A minibinder against an archaeal DUF4258 domain-containing protein

The target was a DUF4258 domain-containing protein from Archaea.

Target sequence: MKFQIIGTEEKPKGRLYKIDVDSLKLHLLFTHHSLDRISVWGLSIEQVLDALIFPEEVVTGHFNRFIAHKRHDKHVVRAVYEYDIKLPVLITVYYPSADRYFEGGEKYADKILT

Starting binder: QERRFRGAHGFFLIFIVALAYLEEFKPRDPRAAELVAKAERLLRNPNASEEAFEEAYREIRDFLLERQ

Predicted starting complex, target first:
């Protein structure tokens, strides 16, 4: 299963990405802050979308806050998003070292290793 | 309390969005209401299997595509 960016729209709060995936349409709003963080980490939009749409794990907290993790080389894309109705909103992105998140091989740790 | 979704559970975002689209059919279609109730039970159940999530997702997706 793959995704395709089929359009974008500038919004007051950030950039809306229009995605085709599995014959469904998915809209994702990237906040201005999240776009800045992606740039700071040197990630592409596609790498972050890949982590959001096809994560290796999703960690849920209170209510509408979620964290997607996907390994890229020696790092993990860690994308924090909120979801209330039909529109997921990417809040921020981190790019930590993978050894903080894996206990060995390809197994995600149940807690962040320090 | 934190919950972790892995494997097929990792399709969480697509599943939630598909569910939101499905909810628009709920007032007028008993099948949609049944699928919404099934999905909501899975989301509340910490022991729900990957297979249950995959099945629910596929049913919702097929429902939506039939109405294109």
């Amino acid at each position: 299963m793959k995704f395709q960016i089929i359009g974008t729209e500038e919004k007051p709060k950030g950039r809306l990405y229009k995605i085709d995936v599995d014959s469904l349409k998915l809209h994702l709003l990237f906040t201005h802050h999240s776009l800045d963080r992606i740039s700071v980490w040197g990630l592409s939009i596609e790498q972050v979308l890949d982590a959001l749409i096809f994560p290796e794990e999703v960690v849920t907290g209170h209510f509408n806050r979620f964290i997607a993790h996907k390994r890229h080389d020696k790092h993990v894309v860690r994308a924090v998003y909120e979801y209330d109705i039909k529109l997921p909103v990417l809040i921020t992105v981190y790019y930590p070292s993978a050894d903080r998140y894996f206990e060995g091989g390809e197994k995600y740790a149940d807690k962040i290793l320090t | 309390q934190e919950r972790r979704f892995r494997g097929a559970h990792g399709f969480f975002l697509i599943f939630i969005v598909a569910l939101a689209y499905l909810e628009e059919f709920k007032p007028r279609d008993p099948r949609a209401a049944e699928l919404v109730a099934k999905a909501e039970r899975l989301l509340r159940n910490p022991n729900a299997s990957e297979e249950a999530f995959e099945e629910a997702y596929r049913e919702i997706r097929d429902f939506l595509l039939e109405r294109q």

Every structure and binding outcome here was predicted by computer, and none was measured.

We began with I14Y, in the binder's first helix, where the isoleucine rested against V21 and I53 of the target. The swap was predicted to diminish binding. Tyrosine found no lasting contact, which suggests that its ring was too large for the space between those aliphatic side chains. The starting binder remained the parent sequence, the best so far and the basis for the next design.

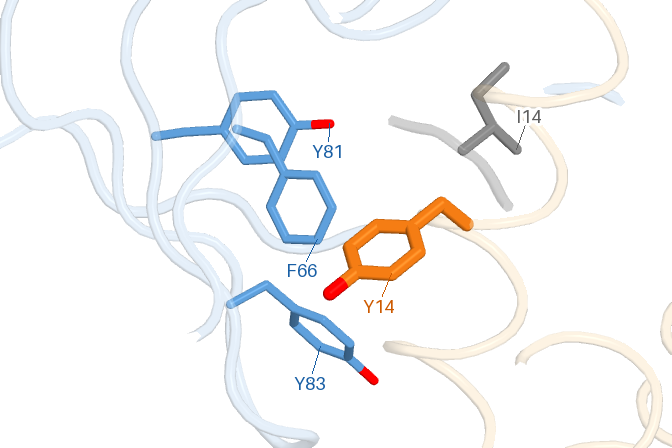
I14Y near target F66, Y81 and Y83, with the old binder laid onto the new pose, the old side chain gray, the new one orange and target residues blue. Here and below, any dashes link polar atoms that lie close in one sampled model; a bond that most other predictions lack is treated as absent in the text.

Next came E24W+L65M. The binder's E24, in the first helix, had no regular partner, while L65, in the third, lay against target S23. This design scored below the parent sequence in the prediction. Tryptophan stayed unengaged, methionine kept the S23 contact, and binder R3 lost a hydrogen bond to target T60. Those small changes did not reveal which swap was responsible.

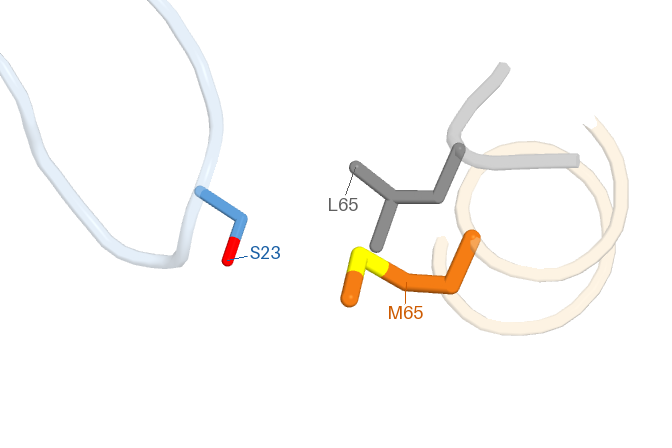
L65M beside target S23.

F5S+Q68R changed both ends of the binder. F5, in its short strand, paired backbone to backbone with target V58 and leaned on T60, while the terminal Q68 grazed target S23. The result was a predicted loss. The pose shifted, and the strand's backbone bonds to V58 and T60 disappeared. R68 bonded to the backbone of S23 but came close to the target's positive K25. Losing an aromatic anchor and adding repulsion could both have mattered.

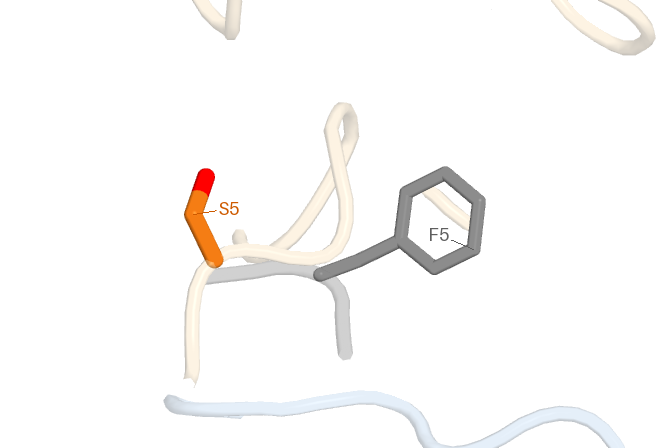
F5S, with the old binder laid onto the new pose and no target residue near enough to draw.

R61I replaced a third-helix arginine that formed a salt bridge and a hydrogen bond with target D22 and lay against both D22 and L24. Predicted binding was essentially unchanged, and the swap was not kept. Isoleucine held only L24, but binder G7, F11 and I14 gained contacts with target E56, P55 and F54, respectively. The salt bridge seemed dispensable, perhaps because those gains offset it.

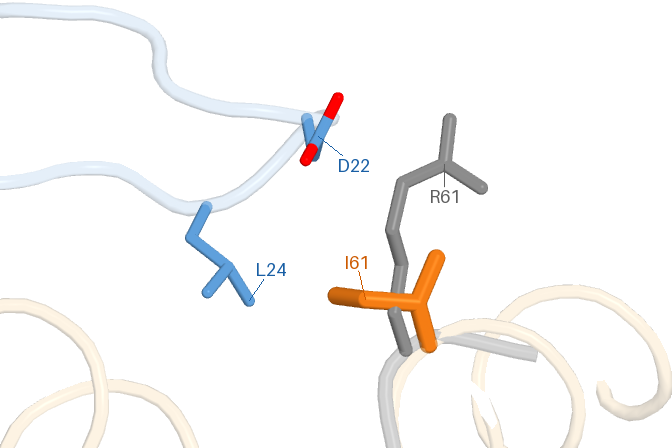
R61I with target D22 and L24.

With L13K we came to a first-helix leucine nestled among the target's L52, Y81 and P88. The design was predicted to bind far worse, and no reliable bound arrangement emerged. Burying a charged amine among hydrophobic side chains is costly, and that was the likely trouble.

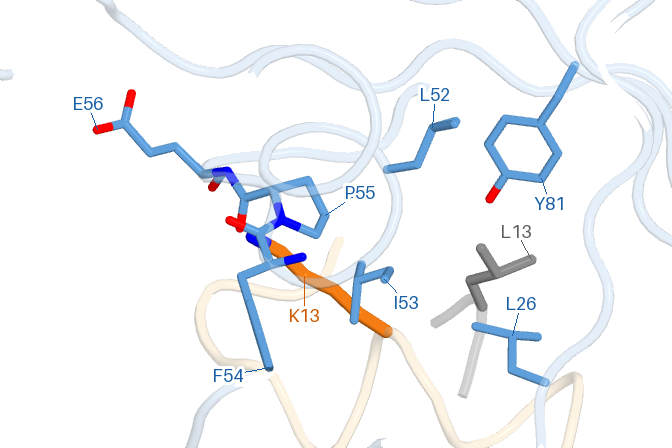
L13K laid onto the earlier design's pose, among target L26, L52, I53, F54, P55, E56 and Y81.

E2A shortened a loop residue, just before the binder's strand, that lay on target V59. The design scored about level with the parent sequence in the model and was set aside. Alanine only brushed V59 and T60, so the glutamate apparently contributed little at this stage.

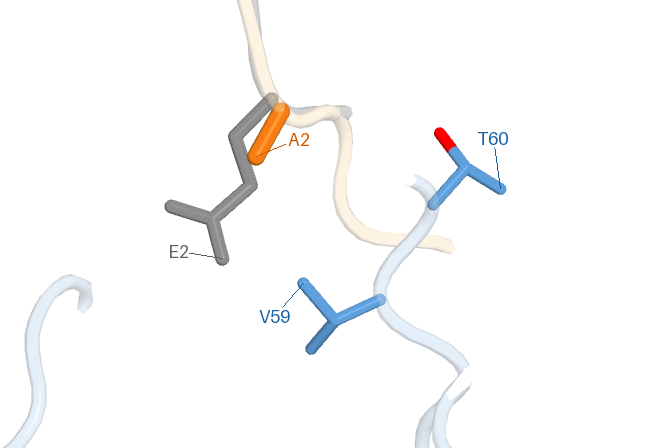
E2A next to target V59 and T60.

In V17F+R61N, the first-helix valine had touched target L26 and P88, and the arginine had held D22 and L24. Together the swaps were predicted to diminish binding. Phenylalanine kept the valine's partners and added H27, while asparagine gave up the arginine's for a hydrogen bond to S23. Since R61I had been tolerated, crowding by the ring was plausible, but so was the lost L24 packing, which isoleucine had preserved.

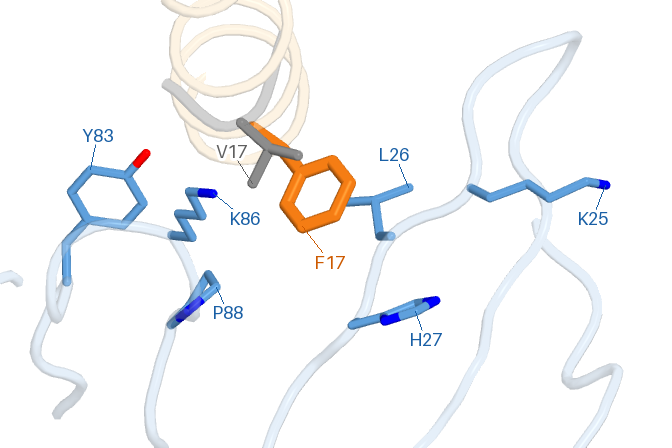
V17F among target K25, L26, H27, Y83, K86 and P88.

Y57K exchanged a third-helix tyrosine that hydrogen-bonded to target D22 and lay against D22 and L24. A large predicted loss followed, with no dependable placement of the binder. Although lysine could in principle pair with the aspartate, the site probably needed the tyrosine's broad ring and well-placed hydroxyl more than a positive charge.

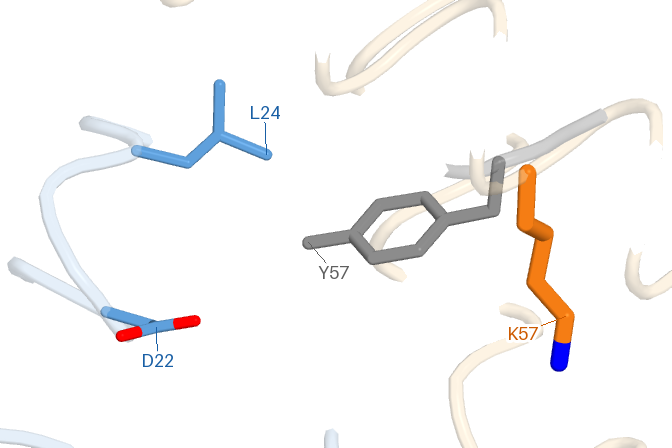
Y57K by target D22 and L24.

I14V trimmed one carbon from the isoleucine that touched target V21 and I53. It was predicted to boost binding greatly, and this design became the parent sequence. Valine kept only V21, but binder F11 now reached V21 too, and L13 reached target L28. Binder Y21 traded its bond to the backbone of target K25 for contact with K86, and V17 left L26. The smaller side chain may have let the helix settle more snugly, consistent with the result for tyrosine.

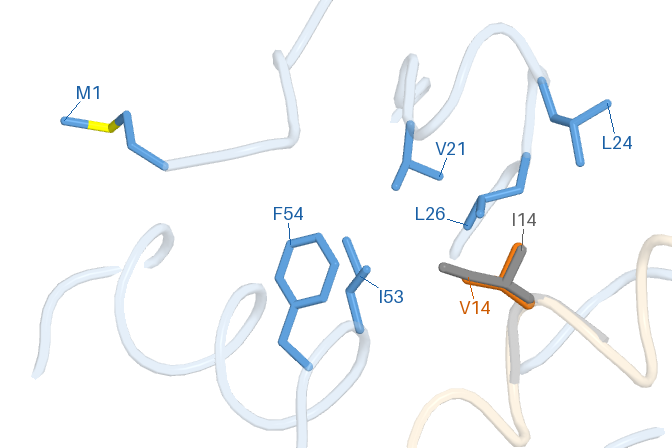
I14V surrounded by target M1, V21, L24, L26, I53 and F54.

On that background, F5W enlarged the strand residue that paired with target V58 and rested on T60. The prediction showed no real change, so phenylalanine stayed. Tryptophan preserved the backbone pairing and packed against V58 instead of T60, apparently an even exchange.

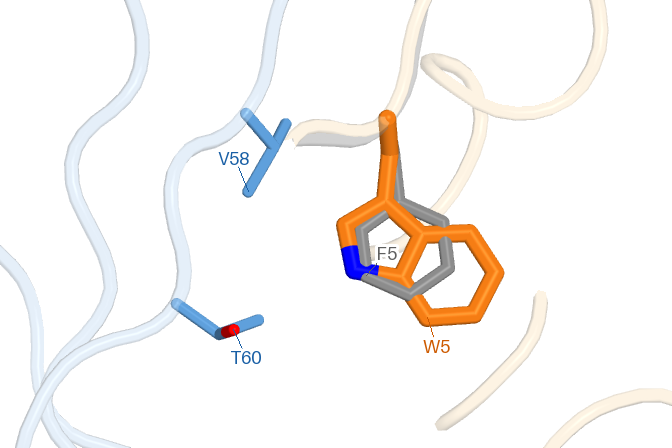
F5W alongside target V58 and T60.

F11I+L64K altered the first and third helices. In this parent sequence, F11 contacted target V21 and F54, and L64 contacted target L24. The pair was predicted to bind much worse. Both new residues merely skimmed the target, and binder L13 lost hold of L28 and L52. Thinner hydrophobic packing was the likely cause, though the blame could not be divided between the swaps.

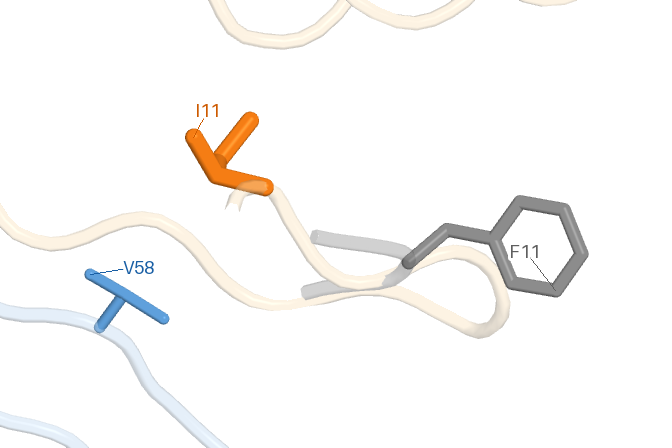
F11I near target V58, with the old binder laid onto the new pose.

Then came R6G+L13F. The binder's R6, in the loop after the strand, made salt bridges with target E57 and D110, lay on Y108 and bonded to the backbone of A109. L13 sat among target L28, L52, Y81 and P88. The design scored below the parent sequence in predicted binding. Glycine retained none of the arginine's contacts. Phenylalanine added L26 and I53, but binder F11 came away from V21 and F54. The missing salt bridges, a ring displacing its neighbors, or both could account for the result.

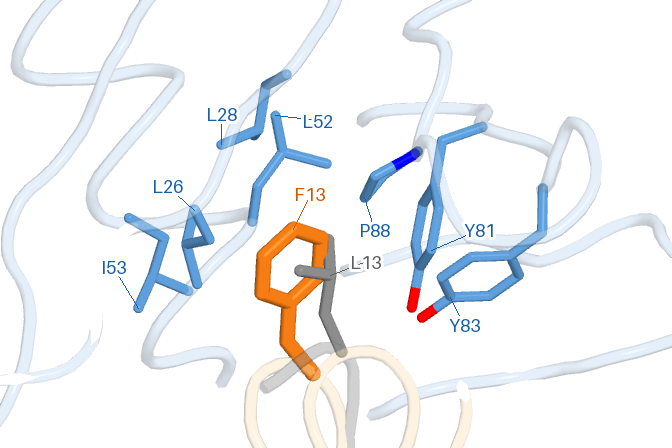
L13F amid target L26, L28, L52, I53, Y81, Y83 and P88.

R61D reversed the charge of the arginine that engaged target D22 and L24 and now also bonded to S23. This was predicted to diminish binding sharply. Aspartate hydrogen-bonded to S23 but placed its negative charge beside D22, and farther away binder R4 and R6 lost contacts with the target's C-terminal loop. Because an uncharged isoleucine had been tolerated earlier, repulsion was a likelier explanation than the missing salt bridge alone.

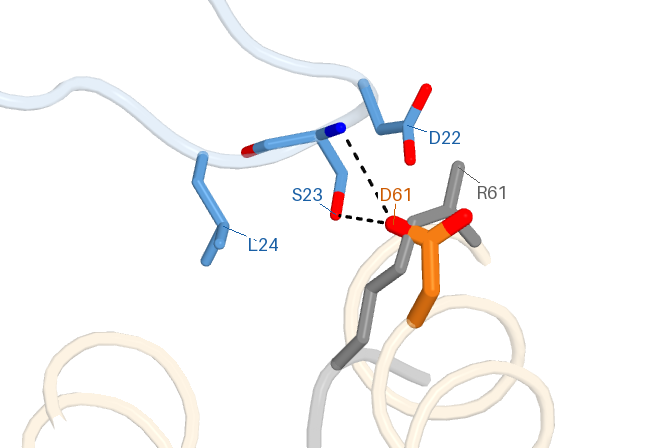
R61D facing target D22, S23 and L24.

I16N+A18V made two changes in the first helix. I16 lay against target Y83 and shared a backbone hydrogen bond with it, while A18 just reached target L24. The outcome was a predicted gain, and both swaps entered the parent sequence. Each new residue made only glancing contact with the same partner as before. Binder F11 and V14, however, moved from target V21 to I53, and binder Y21 recovered its bond to the backbone of K25. The helix may have seated better, but neither swap could be credited alone.

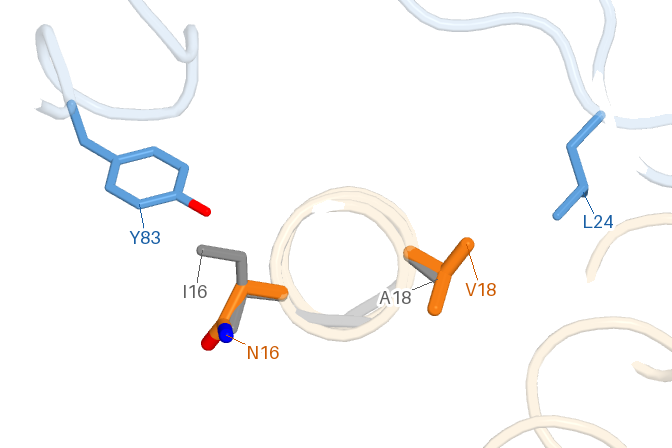
I16N+A18V with target L24 and Y83.

V14I restored the original residue where valine now touched target L26 and I53. The design was predicted to bind worse, so valine stayed. Isoleucine contacted V21 and I53 as it had at the start, while binder F11 lost I53 and F54, and L64 lost target L24. Again, one extra carbon seemed to keep neighboring residues from settling onto the target.

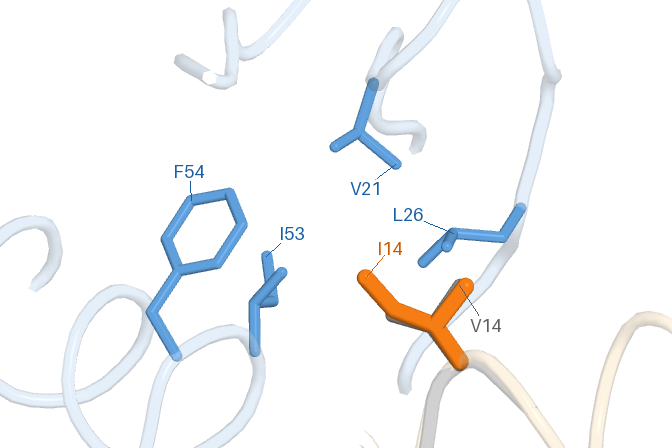
V14I among target V21, L26, I53 and F54.

F5W was then tried on the current parent sequence, whose phenylalanine still paired with target V58 and rested on T60. This time the design scored above the parent in predicted binding, and the swap was kept. Tryptophan maintained the pairing, covered both V58 and T60, and hydrogen-bonded to T60, which its ring NH could do and phenylalanine's ring could not. Binder E2 also gained a bond to target H62. The swaps at 16 and 18 may have set up this fit, though the contacts did not show how.

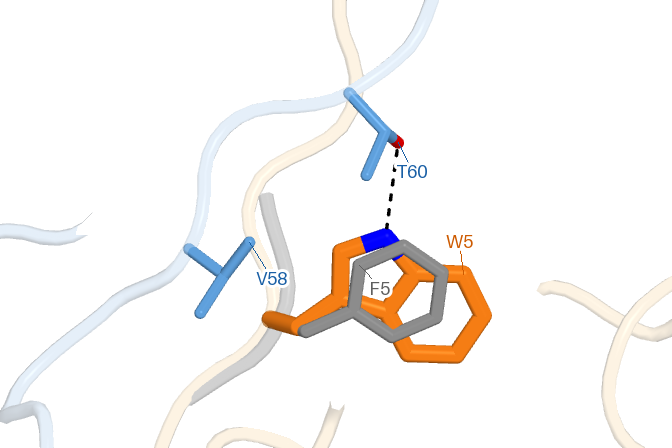
F5W against target V58 and T60.

That design was the best overall. It carried F5W+I14V+I16N+A18V, had a confidently modelled interface, and was predicted to bind far better than the starting binder.

Final binder: QERRWRGAHGFFLVFNVVLAYLEEFKPRDPRAAELVAKAERLLRNPNASEEAFEEAYREIRDFLLERQ

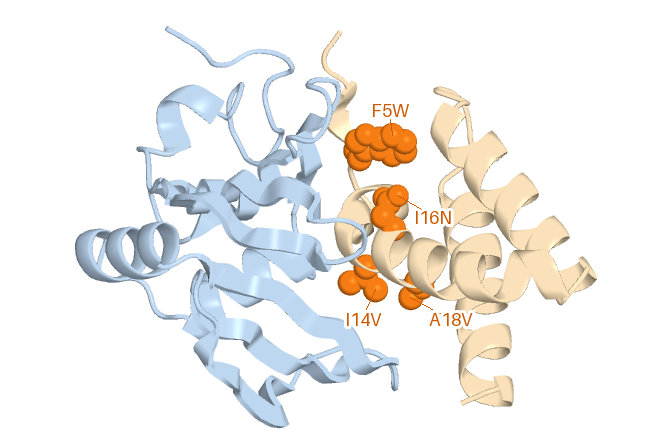
The whole final complex, with the target pale blue, the binder pale orange and side chains that differ from the start as orange spheres.

So what did this target want? The predictions favored a binder strand paired with target V58 and T60, with an aromatic residue at position 5, where tryptophan's advantage depended on the surrounding sequence. Arginines at binder positions 4 and 6 complemented the target's acidic E57 and D110, although neither was tested alone.

In the first helix, they favored hydrophobic side chains of the right size. Leucine at 13 suited target L28, L52, Y81 and P88, and valine at 14, beside target L26 and I53, outperformed isoleucine, which in turn outperformed tyrosine. Phenylalanines at 11 and 12 and valine at 17 completed that face, and asparagine at 16 with valine at 18 helped as a pair. In the third helix, the predictions favored tyrosine at 57 against target D22 and L24, with arginine or, in the starting background, isoleucine at 61.

The clearest things to avoid, according to the model, were lysine at 13 or 57, extra bulk at 14, and a negative charge at 61, next to target D22.